Researcher: The target is the bacterial phosphocarrier protein HPr: MSNVAPSAQAVLNICNQRGLHARASAKFVKLASEFESEIQVTRDGVTVDARSIMGLLMLGAGIGCGVEVKAEGPDAAEAVAALTDLVARRFDEDQ
The starting antibody Fv is: VH: QVQLVQSGAEVKKPGASVKVSCKASGYTFKFFSIHWVRQAPGQGLEWMGYISPYDDETKYNEKFKGKATMTSDTSASTAYMELSSLRSDDTAVYYCARIETNGVFLFYWGQGTTVTVSS VL: DIVMTQSPSTLSASVGDRVTITCKASQSVSNYLAWYQQKPGKAPKLLISDASKLQSGVPSRFSGSGSGTEFTLTISSLQPDDFATYFCQQAHSYPLTFGQGTKLEIK

Structure prediction before any mutation:
Amino acid sequence: MSNVAPSAQAVLNICNQRGLHARASAKFVKLASEFESEIQVTRDGVTVDARSIMGLLMLGAGIGCGVEVKAEGPDAAEAVAALTDLVARRFDEDQ
Amino acid sequence: QVQLVQSGAEVKKPGASVKVSCKASGYTFKFFSIHWVRQAPGQGLEWMGYISPYDDETKYNEKFKGKATMTSDTSASTAYMELSSLRSDDTAVYYCARIETNGVFLFYWGQGTTVTVSS
Amino acid sequence: DIVMTQSPSTLSASVGDRVTITCKASQSVSNYLAWYQQKPGKAPKLLISDASKLQSGVPSRFSGSGSGTEFTLTISSLQPDDFATYFCQQAHSYPLTFGQGTKLEIK
Repeated sequence: MSNVAPSAQAVLNICNQRGLHARASAKFVKLASEFESEIQVTRDGVTVDARSIMGLLMLGAGIGCGVEVKAEGPDAAEAVAALTDLVARRFDEDQ
Repeated sequence: QVQLVQSGAEVKKPGASVKVSCKASGYTFKFFSIHWVRQAPGQGLEWMGYISPYDDETKYNEKFKGKATMTSDTSASTAYMELSSLRSDDTAVYYCARIETNGVFLFYWGQGTTVTVSS
Repeated sequence: DIVMTQSPSTLSASVGDRVTITCKASQSVSNYLAWYQQKPGKAPKLLISDASKLQSGVPSRFSGSGSGTEFTLTISSLQPDDFATYFCQQAHSYPLTFGQGTKLEIK
């Protein structure tokens, strides 16, 4: 990813049992929508908008899957870090 | 520089309560959860739970439900943990912590707050 | 709760020794395992994340290995600064749990 405009990326390892199911995806979308940056999520060559709940569901990311998050915009680094925190706390699920 | 600065040591009697603060700086407080970890004298570390200042979502270690209450004040960039109905076995150092930027493990730690409960 | 059991509880060693600390999980934690170093009166310091990823600024004499239920922390040539207590911690499932600690003492 070029740094001509502010950008950031990370691979987020899904660690909740149910993965990116409907409730987890809704939390992801809600948090992603707080940022001005364009945010894309990629798994297995399929890229979706982080603000698309149906897109996130279609990725089929289960426990143990890595998803690549790329952000471009003025708050890109903060967006990636915040989404990392959400994934790390298992979308607030018990498991 | 991410920093977590905790309130000072407290000495309390059994039955009292205490509220420990954790003031964050060097990052946008709202978007990162604050974890609490305790360490009784000469003992290991126990994870107590976290609070997300974004939506006040909390998760507690079952052992501390009813004992600990975690809150946050985003306008002050400060997380709080209140311990109620203190007993002598609540004597410990209490740490706040935040995860690493690209990971799941606790990297940024406060300096710890010693709470001593004695009759 | 996933119980993390460290061995040994106390380890006496000399400067220059190779030391190994073992952490065993009561069920698989995959690679969601960290090692922390703690010195008296200080907060824990993250050394190794994801079982084997060395944190920035941590000396290369530290290494971690393992997956599933058995993990090791190795210090290849012990230095005076390494005398401390070491904790493993799993982040596979809530509650997050730590091992009971290994105190590394000068012999």

Modeller: All structures and binding effects here are computed predictions, not measurements.

Researcher: Numbering sequentially along each chain, the first step is heavy-chain K59M in CDR-H2. The starting design has no reliable pose, so Lys59's contacts are unknown. Is binding lost?

Modeller: Yes, predicted binding declines, and the start remains the incumbent. Methionine removes a positive charge, but this variant cannot be placed reliably either, so no contact explains the decline.

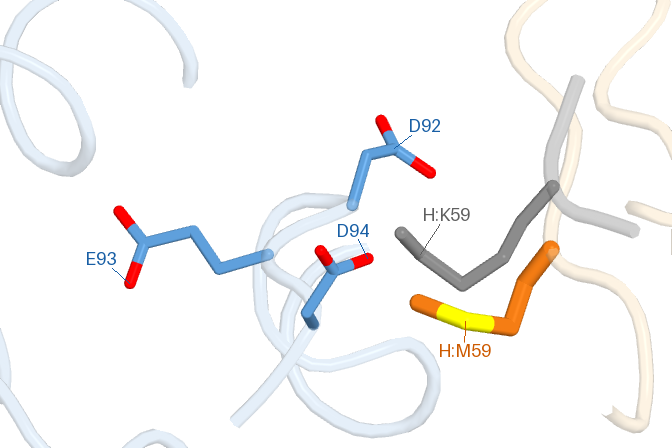
Heavy-chain K59M, with the old side chain gray, the new one orange, and target Asp92, Glu93 and Asp94 blue. These views use one predicted model apiece and draw its polar contacts as dashes; the text follows the consensus of the predictions, so the two can differ.

Researcher: Light-chain Tyr94, in CDR-L3, also has no assignable contacts. Y94W: keep or toss?

Modeller: Keep; predicted binding improves, making this the incumbent. Trp94 rests against target Arg89 and Arg90 and hydrogen-bonds to the backbone of target Glu93. The indole probably suits this spot by offering the arginines a broad face and the backbone an NH donor.

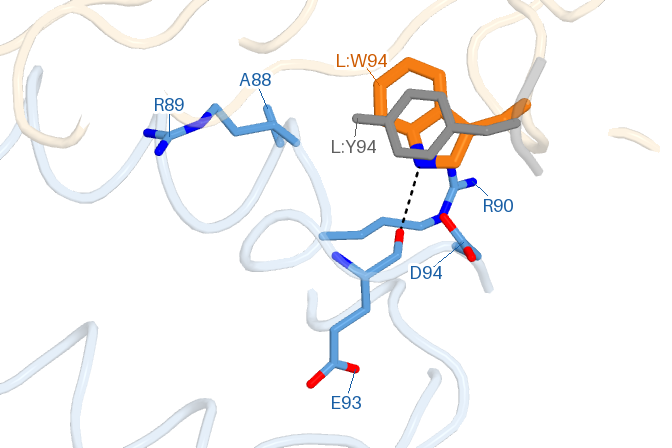
Light-chain Y94W with target Arg89, Arg90 and Glu93.

Researcher: Heavy-chain Tyr50, in CDR-H2, lies against target Arg89 and hydrogen-bonds to its backbone and to target Asp92. Your verdict on Y50Q: tighter, looser or the same?

Modeller: Much looser in the prediction, with no dependable pose left. Glutamine can form hydrogen bonds, but it likely lacks the reach and flat surface that tyrosine supplies. Tyr50 stays.

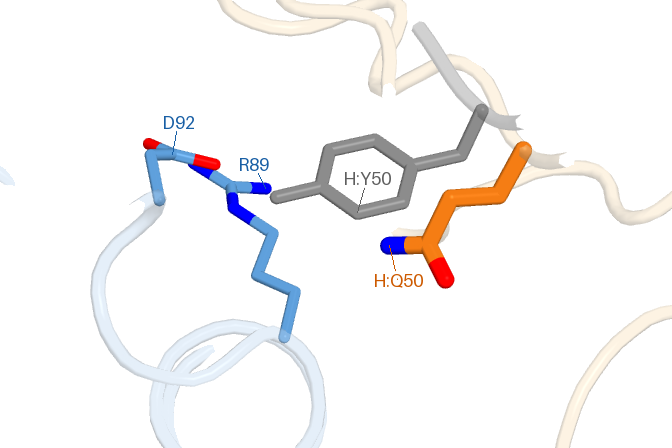
Heavy-chain Y50Q with target Arg89 and Asp92.

Researcher: In the same loop, heavy-chain Tyr54 touches target Lys30, Leu31 and Glu34, hydrogen-bonding to Glu34 and the Lys30 backbone. Does Y54F make a better, worse or equivalent binder?

Modeller: A better predicted binder, and the new incumbent. Phe54 keeps the packing without the hydrogen bonds, and heavy-chain Phe31 gains contact with target Glu78. The ring seems to be what matters on this helix; the hydroxyl's bonds may not have repaid the cost of shedding water.

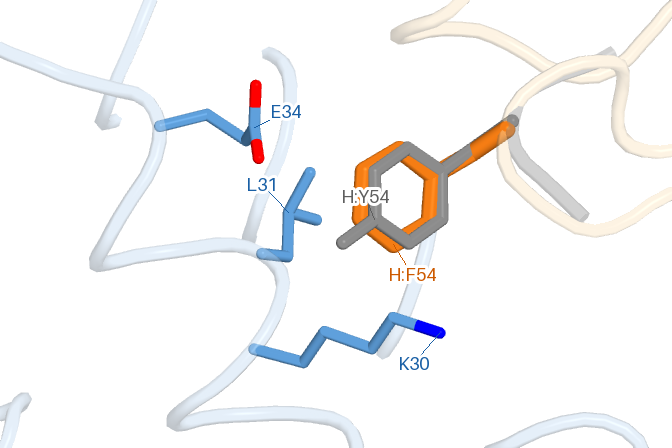
Heavy-chain Y54F with target Lys30, Leu31 and Glu34.

Researcher: In this incumbent, heavy-chain Lys59 forms a salt bridge with target Asp94 and a hydrogen bond to the target's Glu93 backbone. Is binding lost with K59Y?

Modeller: Yes, modelled binding falls sharply, so Lys59 stays. Tyr59 merely leans on Asp94. Heavy-chain Phe32 and Tyr50 lose their packing against target Asp85 and Asp92 respectively, and light-chain Trp94 loses its backbone hydrogen bond. Since methionine also fares worse, this acidic tail probably favors a positive partner.

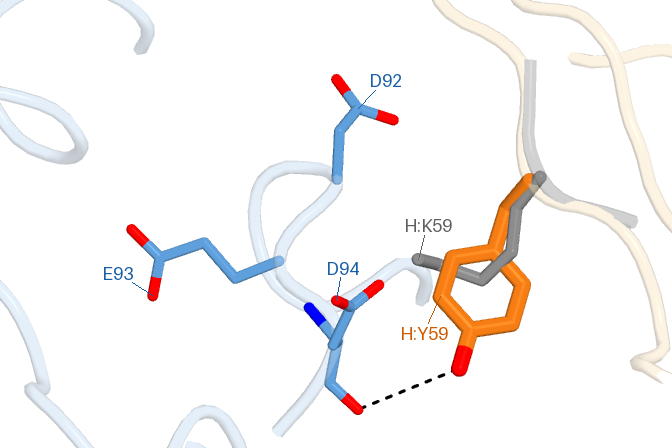
Heavy-chain K59Y with target Asp92, Glu93 and Asp94.

Researcher: Heavy-chain Ser33, in CDR-H1, hydrogen-bonds to target Asp85 through both backbone and side chain. S33R: keep or toss?

Modeller: Toss; predicted binding is far worse, and the pose becomes uncertain. Arginine could in principle pair with aspartate, but it is probably too long for a place where the binder's backbone comes so close.

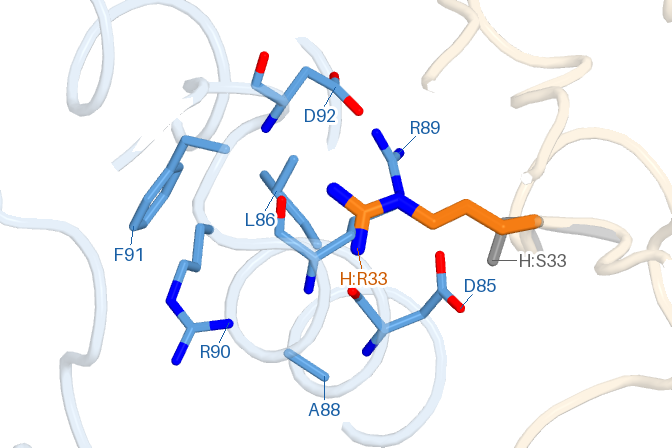
Heavy-chain S33R laid onto the earlier design's pose, with target Asp85, Arg89 and Asp92.

Researcher: Heavy-chain Ser52, in CDR-H2, hydrogen-bonds to target Arg89. Is S52Q tighter, looser or the same?

Modeller: Far looser, as computed, so Ser52 stays. The variant has no trustworthy placement. A longer polar side chain may overshoot Arg89 and crowd its neighbors.

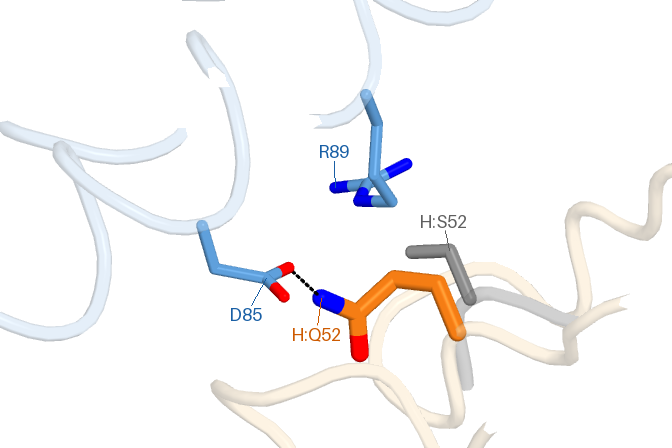
Heavy-chain S52Q with target Asp85 and Arg89.

Researcher: Back at heavy-chain Ser33, with its hydrogen bonds to target Asp85, evaluate S33Y: better, worse or equivalent?

Modeller: A much worse predicted binder, without a settled pose, so the incumbent stands. Tyrosine retains a hydroxyl but carries it beyond a bulky ring, presumably too far out to replace serine's.

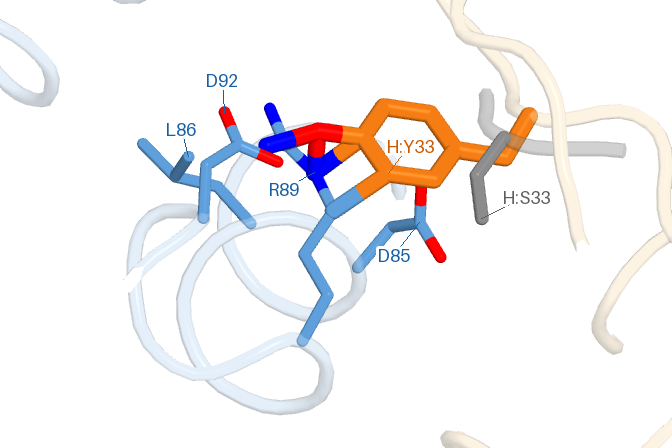
Heavy-chain S33Y with target Asp85, Leu86, Arg89 and Asp92.

Researcher: Its CDR-H1 neighbor, heavy-chain Phe32, sits against target Ala81, Ala82 and Asp85. Is binding lost with F32H?

Modeller: No, there is a large predicted gain, and this becomes the incumbent. His32 touches only Ala81, and heavy-chain Lys59 loses its hydrogen bond to the target's Glu93 backbone, so the contacts don't explain the gain. Possibly a smaller, more polar ring is easier to accommodate near Asp85.

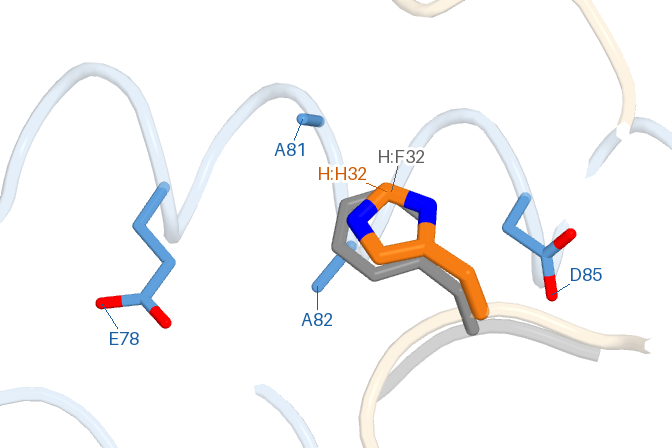
Heavy-chain F32H with target Glu78, Ala81, Ala82 and Asp85.

Researcher: Heavy-chain Phe31, also in CDR-H1, nestles among target Leu31, Glu34, Phe35 and Ala82. F31N: keep or toss?

Modeller: Toss; computed binding worsens greatly. Asn31 retains only Ala82 from that group and hydrogen-bonds to the target's Glu78 backbone. Heavy-chain Lys30 loses its salt bridge to target Glu34, while heavy-chain Phe54 and Ile99 lose contact with target Lys30 and Asp85 respectively. Heavy-chain Asp55 gains a salt bridge to target Arg89, and light-chain Tyr32 meets target Cys15, but these apparently cannot replace a ring covering a largely hydrophobic patch.

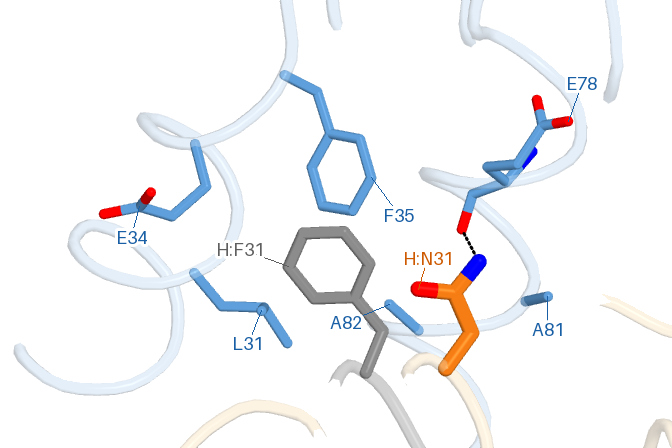
Heavy-chain F31N with target Leu31, Glu34, Phe35, Glu78 and Ala82.

Researcher: Heavy-chain Glu57, in CDR-H2, forms a salt bridge with target Lys27 but also touches the like-charged target Asp92. Your verdict on E57Y: tighter, looser or the same?

Modeller: About the same in the prediction, so Glu57 stays. Tyr57 lies against Asp92 and hydrogen-bonds to its backbone. The salt bridge goes, as does heavy-chain Tyr50's bond to the target's Arg89 backbone. The new bond and reduced repulsion plausibly offset those losses.

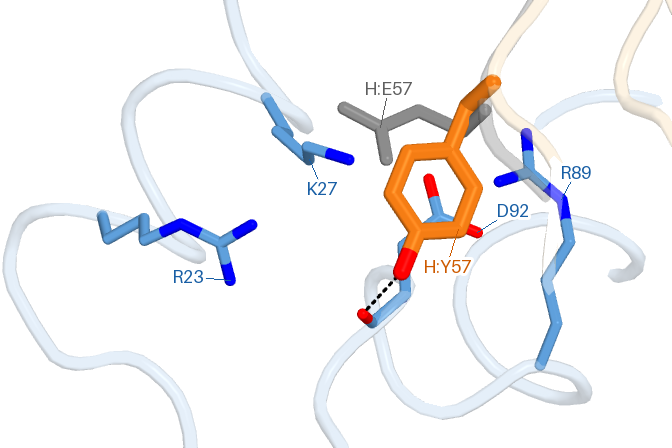
Heavy-chain E57Y with target Lys27, Arg89 and Asp92.

Researcher: Heavy-chain Phe54 covers target Lys30, Leu31 and Glu34. Is F54L a better, worse or equivalent binder?

Modeller: Far worse, as modelled, so Phe54 stays. Leu54 only grazes Leu31, and a new hydrogen bond from heavy-chain Ser33 to target Arg89 does not compensate. Hydrophobicity alone seems insufficient: phenylalanine and tyrosine both span this stretch of helix, whereas leucine falls short.

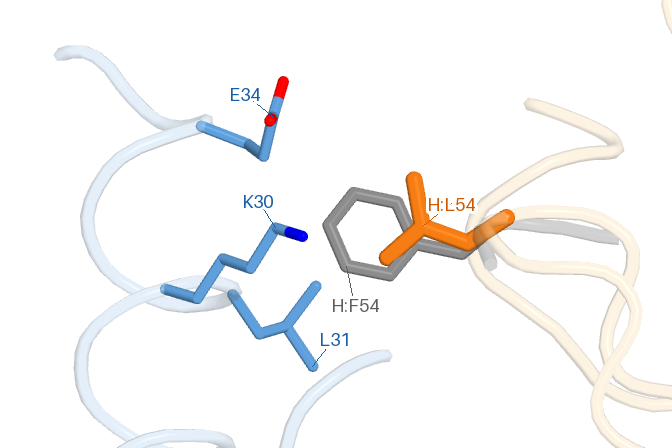
Heavy-chain F54L with target Lys30, Leu31 and Glu34.

Researcher: Heavy-chain S33Y comes up again, now beside His32, with Ser33 still hydrogen-bonded to target Asp85 in the incumbent. Is binding lost?

Modeller: Yes, predicted binding again drops steeply, with no reliable pose, and the mutation is discarded. The smaller neighbor apparently makes no room for tyrosine.

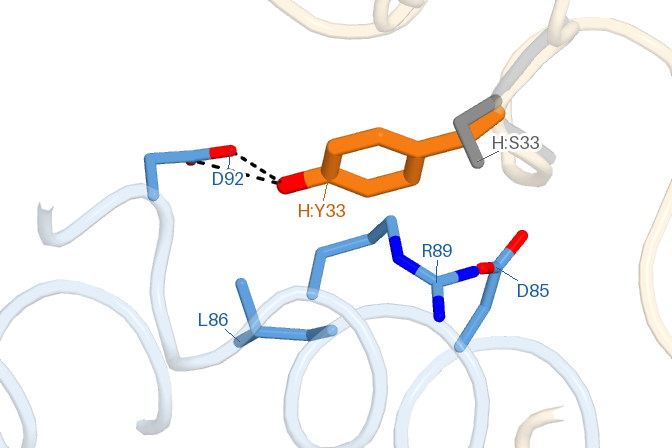
Heavy-chain S33Y with target Asp85, Leu86, Arg89 and Asp92.

Researcher: Heavy-chain S33E replaces that same partner of target Asp85 with an acid. Keep or toss?

Modeller: Toss; expected binding is much weaker, and the pose is unresolved. Glutamate may repel Asp85, but positive, aromatic and negative replacements all fare badly. The likelier common cause is added bulk and the loss of serine's short-range hydrogen bond.

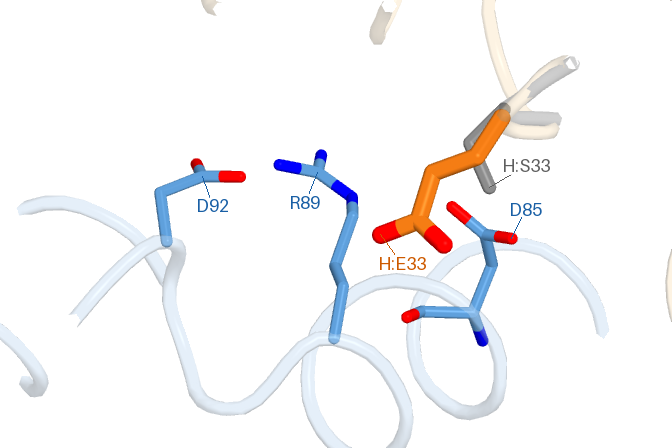
Heavy-chain S33E laid onto the earlier design's pose, with target Asp85, Arg89 and Asp92.

Researcher: Light-chain Ser93, in CDR-L3, just brushes target Arg90. Is S93D tighter, looser or the same?

Modeller: Looser, by prediction, so Ser93 stays. Asp93 still makes only glancing contact with Arg90, forming no salt bridge, and heavy-chain Tyr50 loses its bond to the target's Arg89 backbone. The new charge may lose some hydration without gaining a partner.

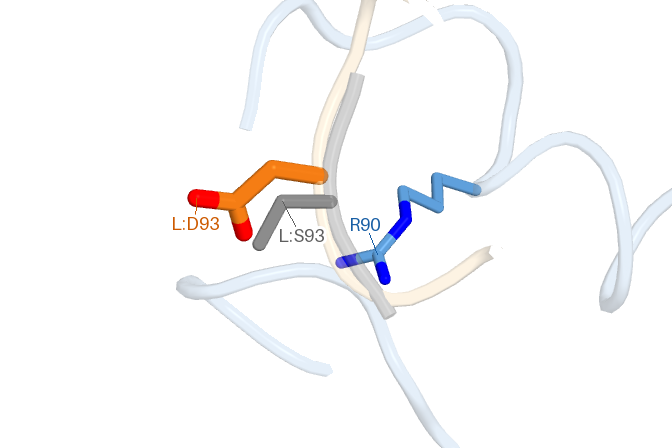
Light-chain S93D with target Arg90.

Researcher: Which design ranks best overall?

Modeller: The one combining light-chain Y94W with heavy-chain Y54F and F32H: VH: QVQLVQSGAEVKKPGASVKVSCKASGYTFKFHSIHWVRQAPGQGLEWMGYISPFDDETKYNEKFKGKATMTSDTSASTAYMELSSLRSDDTAVYYCARIETNGVFLFYWGQGTTVTVSS VL: DIVMTQSPSTLSASVGDRVTITCKASQSVSNYLAWYQQKPGKAPKLLISDASKLQSGVPSRFSGSGSGTEFTLTISSLQPDDFATYFCQQAHSWPLTFGQGTKLEIK

Its predicted binding is far better than the start's, and its interface is modelled with confidence.

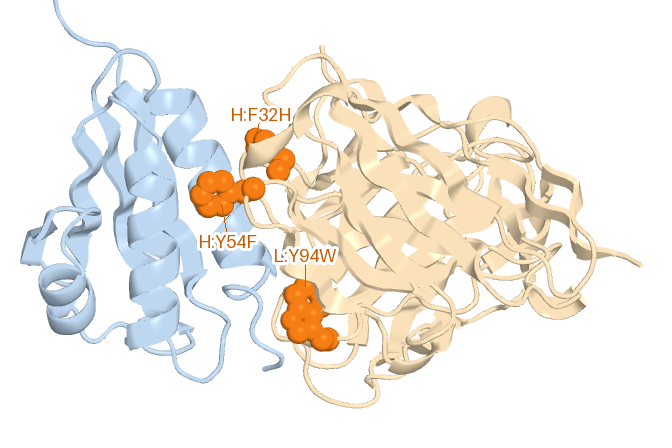
The final complex, with the target pale blue, the binder pale orange and the side chains that differ from the start as orange spheres.

Researcher: What does this target want from a binder?

Modeller: The predictions favor aromatic rings around small polar residues. On the heavy chain, they favor phenylalanines at 31 and 54 over the patch around target Leu31, and histidine at 32 beside target Ala81. Serines at heavy-chain 33 and 52 supply hydrogen bonds to target Asp85 and Arg89. Heavy-chain Tyr50 and light-chain Trp94 combine packing with hydrogen bonds along the target's Arg89 to Asp94 stretch, where heavy-chain Lys59 provides a positive charge. Heavy-chain 57 accepts either glutamate or tyrosine.

They disfavor enlarging either heavy-chain serine, giving up the rings at heavy-chain 31, 50 or 54, neutralizing heavy-chain Lys59, or placing aspartate at light-chain 93, even with a target arginine nearby.